# Reading mutations in a minibinder for a bacterial regulator

The binder covers a helical surface of a bacterial putative HTH-type transcriptional regulator, where acidic side chains lie beside nonpolar patches and several basic residues. The binder itself has 94 residues and two helices.

Target: MKQNEIKLYEARANIIKALAHPSRLFIVDVLNKSEKTVGELTDMIGADTSTVSKHLSVLKNAGLVEDAKRGTSVIYSLKCPCILDFIGCVEDVIESNTKTQVEILSCCKTRRAK

Starting binder: MEQQILEIIETAQLLISFWNRRIDRLIRRTAALLRQAAGRERDAAIREHRRKIARLRAAVASTQELLGEGLELLREEEERQRRRRGGGGAAANN

Predicted starting complex, target first:
Amino acid sequence: MKQNEIKLYEARANIIKALAHPSRLFIVDVLNKSEKTVGELTDMIGADTSTVSKHLSVLKNAGLVEDAKRGTSVIYSLKCPCILDFIGCVEDVIESNTKTQVEILSCCKTRRAK
Amino acid sequence: MEQQILEIIETAQLLISFWNRRIDRLIRRTAALLRQAAGRERDAAIREHRRKIARLRAAVASTQELLGEGLELLREEEERQRRRRGGGGAAANN
């Protein structure tokens, strides 16, 4: 791996790591629908505010969300909706794995029916 | 096995739900683009959205078939368990 390519692979990994948490994937889905405050996200997730703020910081530092002031509130929004194309590919893998499970169970069904 | 079958069914239902919501959003974005003046960049964006919609609709159709297979497996497993309980029905009567 060439030296200048290492930095690009590290940048890819950092964005993927930012998505590698159920709450952060949920936040991305919610923000794709509409912008939200930390309070709104906290209510939806059911975690404490400090935990949700940490998740938002991880996403913001990776460049996936941005914040803006609206009056006295801070709102968060999805910076790059294109990330949902990546999540779609992950969902394709989930569907493929589920299809494999059905195939296995169908084989076991024949065996058990005897 | 019943638990594994139920998880398959729930996963398929959730995937269909997520993909349908994404389709709806792409449809709305396409409608907004159609209200803009025609141009090369607008038309390219519309074509890309339509391509994504077609792919997602194919995925929904494929997963609906998978859901049907899961539901059939569940029906067969429930019948198998009912036959096992029926074999033990004398105990329930006493």

All structures and effects here come from computational prediction of the interface, not from measurement. Each design mutates the best binder so far, called the parent, and is compared with it.

## Design 1

Is isoleucine 8 to serine with arginine 25 to leucine worth synthesizing for tighter binding?

Prediction: No, it probably binds far worse. In the parent, Ile8 rests against target Thr98, Gln101 and Val102, and Arg25 against target Asn32 and Lys33. The variant cannot be placed reliably, so lost nonpolar packing is only a possible cause.

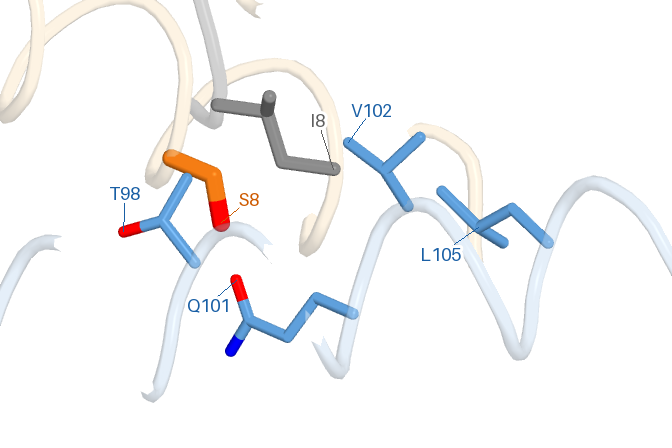
Isoleucine 8 to serine, overlaid on the parent's pose near target Thr98, Gln101 and Val102, with the old side chain gray, the new orange and target residues blue. Here and below, any dashes link polar atoms that lie close in one sampled model; the text counts only contacts that most of the models share.

## Design 2

Do glutamine 4 to isoleucine, isoleucine 8 to threonine, leucine 66 to lysine and arginine 80 to glutamine push affinity up or down?

Prediction: Down, sharply. The parent's Ile8 and Leu66 both cover target Thr98 and Val102. Making both polar may spoil that patch, though no dependable pose emerges to confirm it.

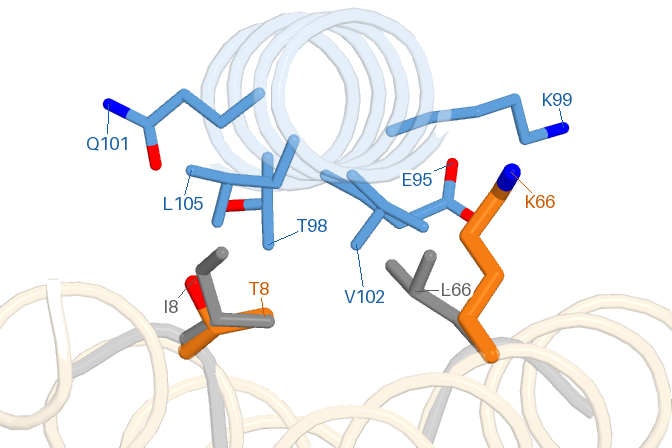
Isoleucine 8 to threonine and leucine 66 to lysine, overlaid on the parent's pose near target Thr98 and Val102.

## Design 3

Is binding enhanced by lysine 52 to serine with leucine 66 to tyrosine?

Prediction: No, diminished. Serine cannot keep Lys52's salt bridge to target Asp85, and tyrosine may crowd Leu66's site. With the variant's placement uncertain, either could be responsible.

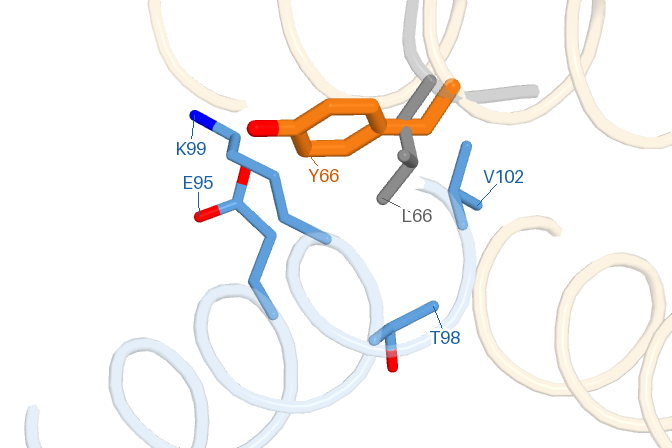
Leucine 66 to tyrosine, overlaid on the parent's pose near target Thr98, Lys99 and Val102.

## Design 4

Can the arginine 25 to valine variant out-bind the parent?

Prediction: Yes, by a wide margin. Valine keeps arginine's contact with target Asn32 and Lys33, and removing a positive charge beside that lysine plausibly helps. Binder Arg22 and Arg80 also gain packing against target Leu84 and Arg112, respectively. This becomes the parent.

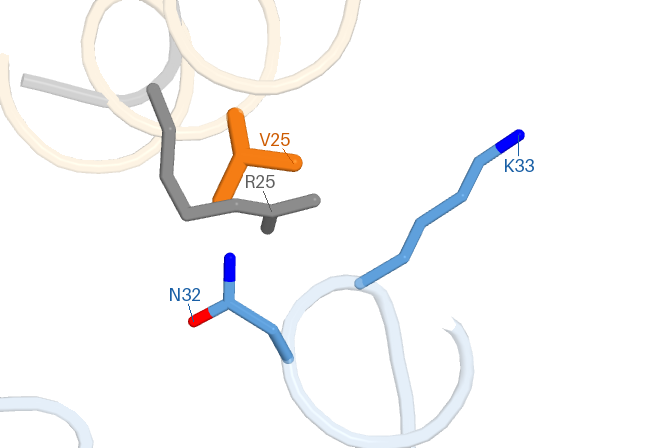
Arginine 25 to valine beside target Asn32 and Lys33.

## Design 5

Is arginine 22 to histidine worth making for tighter binding?

Prediction: No, it probably binds much worse. Arg22 forms salt bridges with target Asp29 and Glu91. Shorter and mostly neutral, histidine still touches target Leu84 and hydrogen-bonds to Asp29, but loses both bridges, which likely explains the drop.

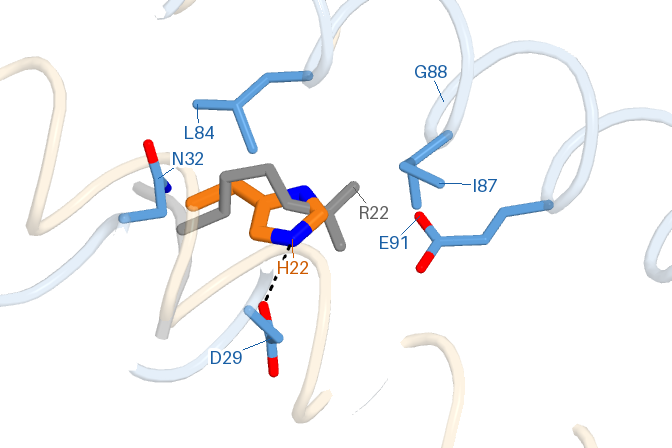
Arginine 22 to histidine near target Asp29, Leu84 and Glu91.

## Design 6

Which way does affinity move with methionine 1 to glutamate, threonine 11 to tyrosine, arginine 29 to glutamine and arginine 55 to lysine?

Prediction: Far down. Binder position 1 trades packing against target Leu105 for a salt bridge to Arg112. Binder Arg29 hydrogen-bonds to target Asn32 and lies against Pro81, whereas glutamine only grazes Asn32. No single mutation can be blamed.

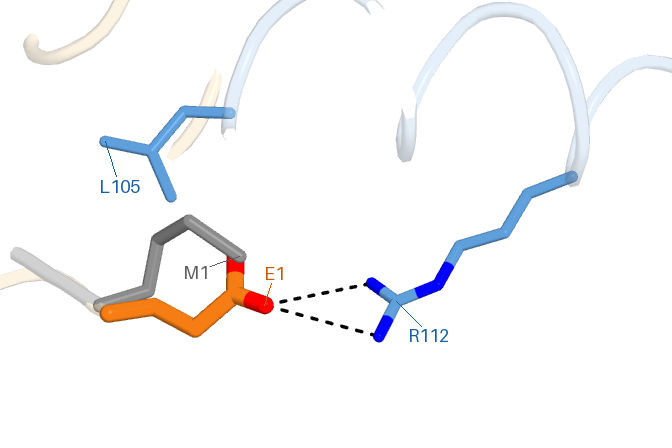
Methionine 1 to glutamate with target Leu105 and Arg112.

## Design 7

Does isoleucine 8 to leucine with arginine 29 to valine enhance binding?

Prediction: No, it diminishes it. Leu8 keeps isoleucine's partners, but Val29 keeps none of arginine's, making it the likelier cause. Binder Ser62 and Thr63 also lose their hydrogen bonds to target Glu95.

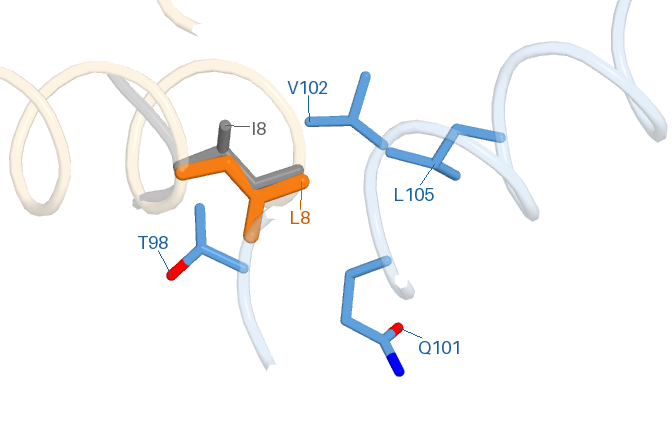
Isoleucine 8 to leucine near target Thr98, Gln101 and Val102.

## Design 8

Can arginine 29 to histidine beat the parent?

Prediction: No, it falls short. Histidine merely brushes target Asn32, giving up the hydrogen bonds to its backbone and side chain and the contact with Pro81. This isolated mutation suggests that arginine's reach and hydrogen-bond donors matter.

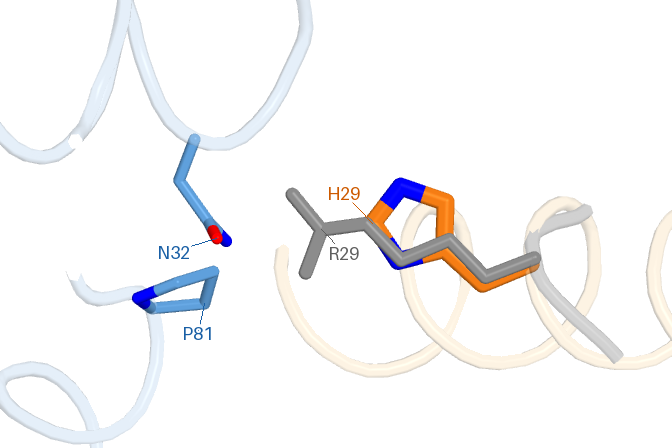
Arginine 29 to histidine with target Asn32 and Pro81.

## Design 9

For tighter binding, is it worth combining leucine 15 to tyrosine, valine 25 to tryptophan, alanine 59 to arginine and leucine 66 to threonine?

Prediction: No, binding is probably far weaker. Three side chains grow near target Glu91, Glu95, Asn32 and Lys33, while binder position 66 shrinks. Poor fit is plausible, but there is no trustworthy pose to inspect.

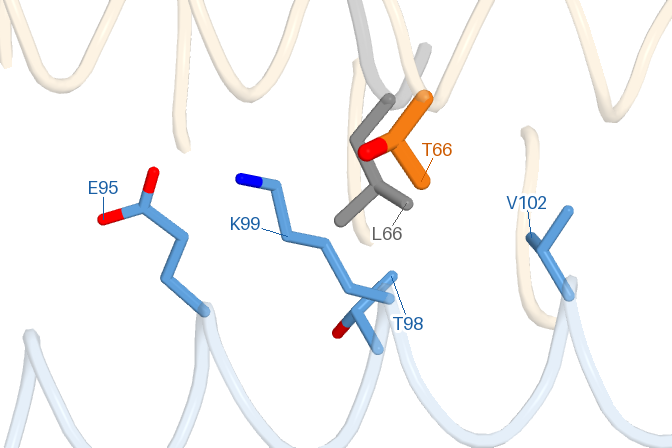
Leucine 66 to threonine near target Thr98, Lys99 and Val102.

## Design 10

Does glutamate 76 to aspartate raise or lower affinity?

Prediction: Neither, it seems. The shorter acid preserves the salt bridge to target Lys109 and adds some packing there, so either length appears adequate. The parent stays.

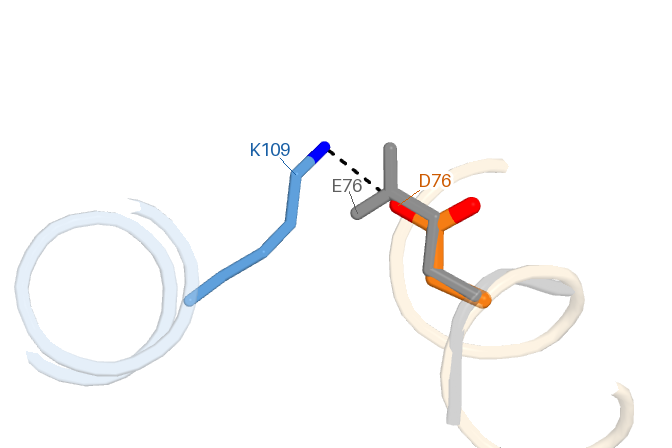
Glutamate 76 to aspartate beside target Lys109.

## Design 11

Is binding enhanced by arginine 22 to leucine, valine 25 to asparagine, glutamate 69 to valine and glutamate 76 to tyrosine?

Prediction: No, greatly diminished. The mutations remove the charges that pair with target Asp29, Glu91 and Lys109. That is a likely cause, although the modelled complex is too uncertain to show new contacts.

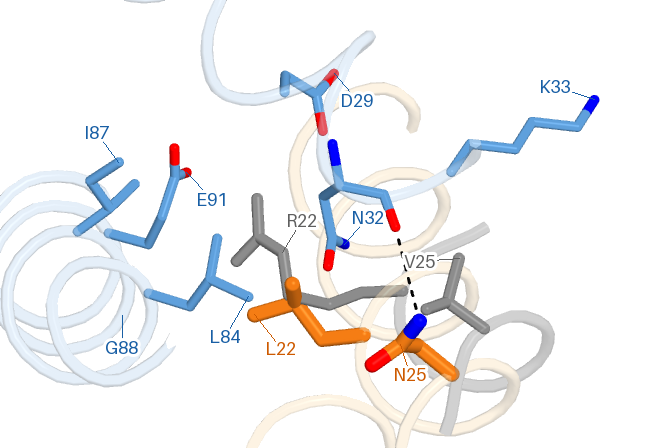
Arginine 22 to leucine and valine 25 to asparagine near target Asp29, Asn32, Lys33 and Glu91.

## Design 12

Can the leucine 15 to isoleucine variant bind more tightly than the parent?

Prediction: No, it falls behind. Packing shifts from target Glu91 and Glu95 to Ile94 and Glu95. Binder Phe18 gains contacts, but Trp19 loses its hydrogen bond to target Glu91, and binder Arg22 its bridge to target Asp29. Branching nearer the backbone may disturb these neighbours.

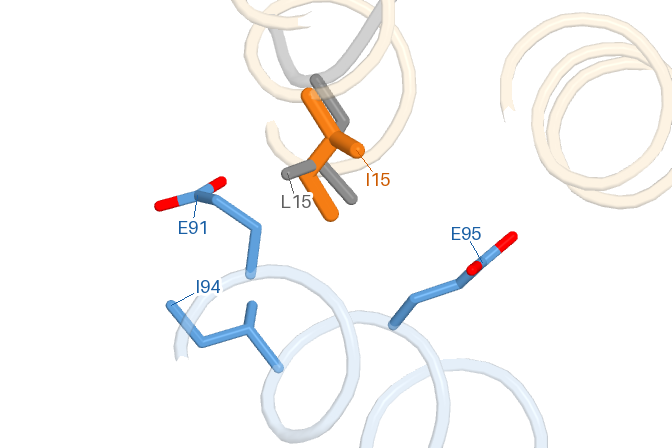
Leucine 15 to isoleucine near target Glu91, Ile94 and Glu95.

## Design 13

Does tryptophan 19 to arginine with arginine 80 to tyrosine merit synthesis for tighter binding?

Prediction: Yes, it likely binds better. Trp19 touches target Glu91 and Glu95, whereas arginine forms salt bridges with Asp92 and Glu95. Binder Tyr80 keeps the packing against target Arg112 without a like charge. Either or both may help, and both pass into the new parent.

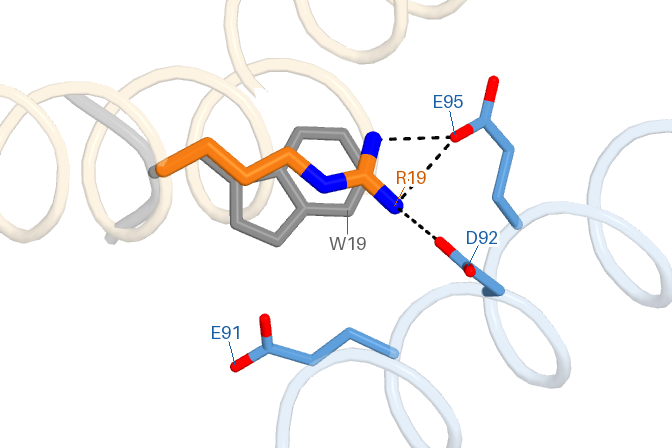
Tryptophan 19 to arginine near target Glu91, Asp92 and Glu95.

## Design 14

Does affinity rise or fall with arginine 21 to glutamine, threonine 63 to alanine, glutamate 76 to aspartate and arginine 85 to serine?

Prediction: It rises. Unlike arginine, Gln21 rests against target Lys33 and hydrogen-bonds to it. Binder Ala63 retains only the backbone hydrogen bond to target Glu95, binder Asp76 still pairs with target Lys109, and binder position 85 still lacks a steady partner. Gln21 may contribute, but its effect is not isolated. All four are carried forward.

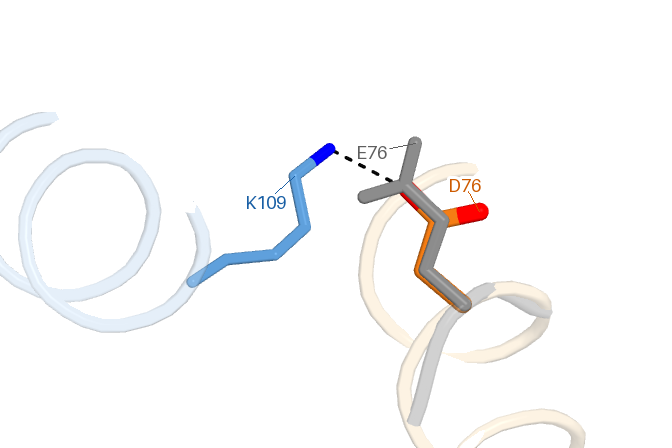
Glutamate 76 to aspartate with target Lys109.

## Design 15

Does reverting aspartate 76 to glutamate enhance binding?

Prediction: No, it is essentially unaltered. Glu76 touches target Lys109 without the salt bridge, which binder Glu77 takes over, perhaps compensating. The parent keeps aspartate.

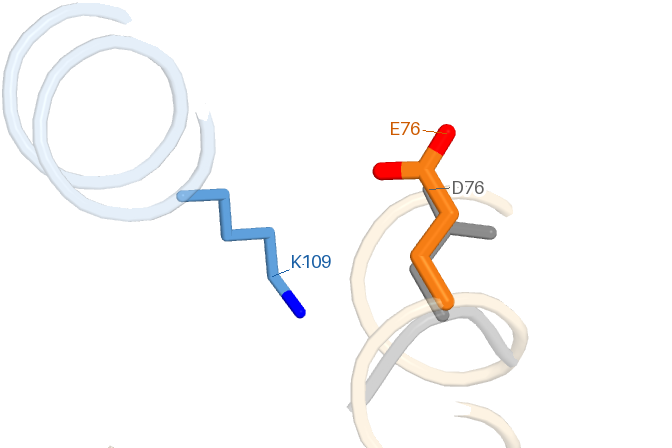
Aspartate 76 to glutamate beside target Lys109.

## Design 16

Can serine 62 to arginine outdo the parent?

Prediction: No, it ties. Hydrogen bonds to target Glu95 and Lys99 give way to salt bridges with Asp92 and Glu95, while binder Ala63 loses its backbone hydrogen bond. Gains and losses may cancel, and serine stays.

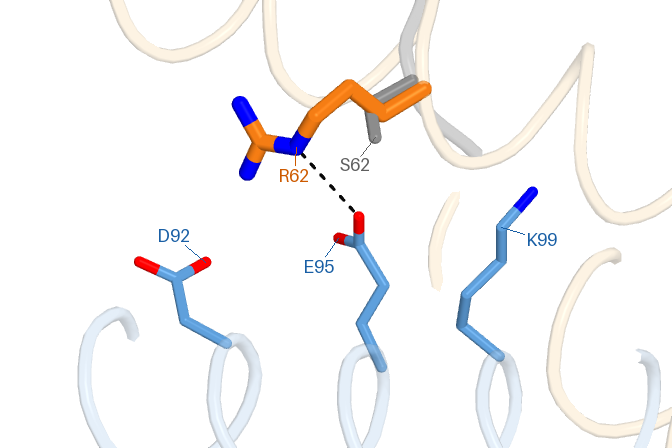
Serine 62 to arginine near target Asp92, Glu95 and Lys99.

## Design 17

Is valine 25 to tyrosine worth synthesizing to tighten binding?

Prediction: No, it probably binds worse. Tyrosine touches target Asn32 but no longer Lys33, and binder Arg29 loses its hold on target Asn32 and Pro81. The bulky ring may displace that arginine.

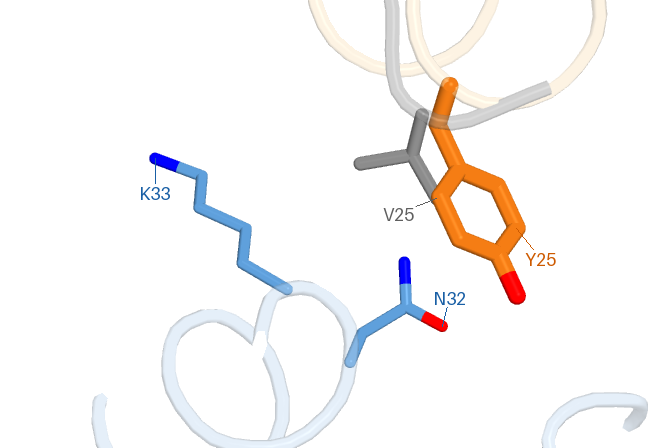
Valine 25 to tyrosine beside target Asn32 and Lys33.

## Design 18

Does glutamine 21 to aspartate push affinity up or down?

Prediction: Apparently neither. A salt bridge replaces the hydrogen bond to target Lys33 and packing persists, suggesting that either polar partner serves. Glutamine stays.

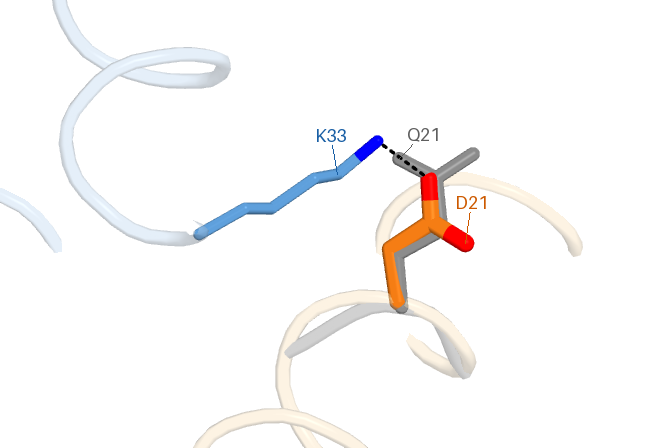
Glutamine 21 to aspartate beside target Lys33.

## Design 19

Is binding enhanced by isoleucine 8 to phenylalanine with arginine 19 to histidine?

Prediction: No, diminished. Phe8 adds target Leu105 to isoleucine's contacts, but binder His19 only skims target Glu91 and loses the bridges to Asp92 and Glu95. The lost charge pairing may outweigh any extra packing.

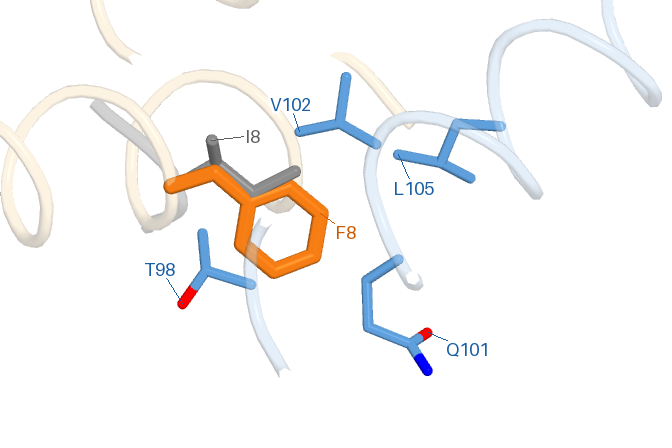
Isoleucine 8 to phenylalanine near target Thr98, Gln101, Val102 and Leu105.

## What this target wants

Design 14 is the best overall, with a confidently modelled interface and far better predicted binding than the start. It carries Arg19, Gln21, Val25, Ala63, Asp76, Tyr80 and Ser85.

Final binder: MEQQILEIIETAQLLISFRNQRIDVLIRRTAALLRQAAGRERDAAIREHRRKIARLRAAVASAQELLGEGLELLRDEEEYQRRRSGGGGAAANN

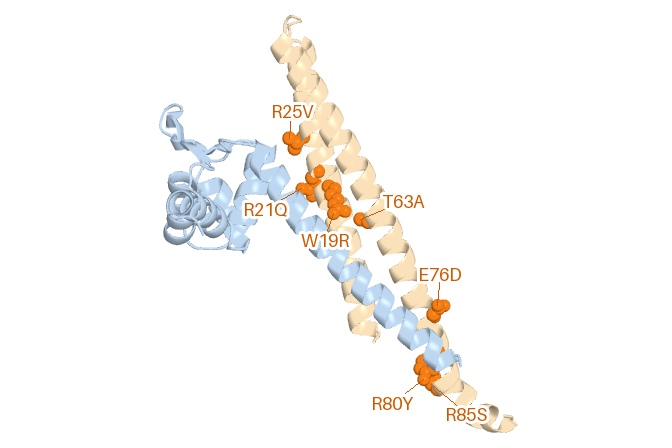
The final complex, with the target pale blue, the binder pale orange and side chains that differ from the start as orange spheres.

The predictions favor arginine at binder position 22, facing target Asp29 and Glu91, and at 29, facing target Asn32. Compact valine suits binder position 25, and leucine suits 15. Combined mutations lend less direct support to binder Arg19 and Lys52 against target acids, nonpolar Ile8 and Leu66 around target Thr98, and uncharged Tyr80 beside target Arg112.

There is latitude in the binder for glutamine or aspartate at 21, serine or arginine at 62, and either acid at 76. The predictions disfavor shortening the arginines at 19, 22 and 29, putting arginine or an aromatic ring at 25, and, more tentatively, making 8 or 66 polar.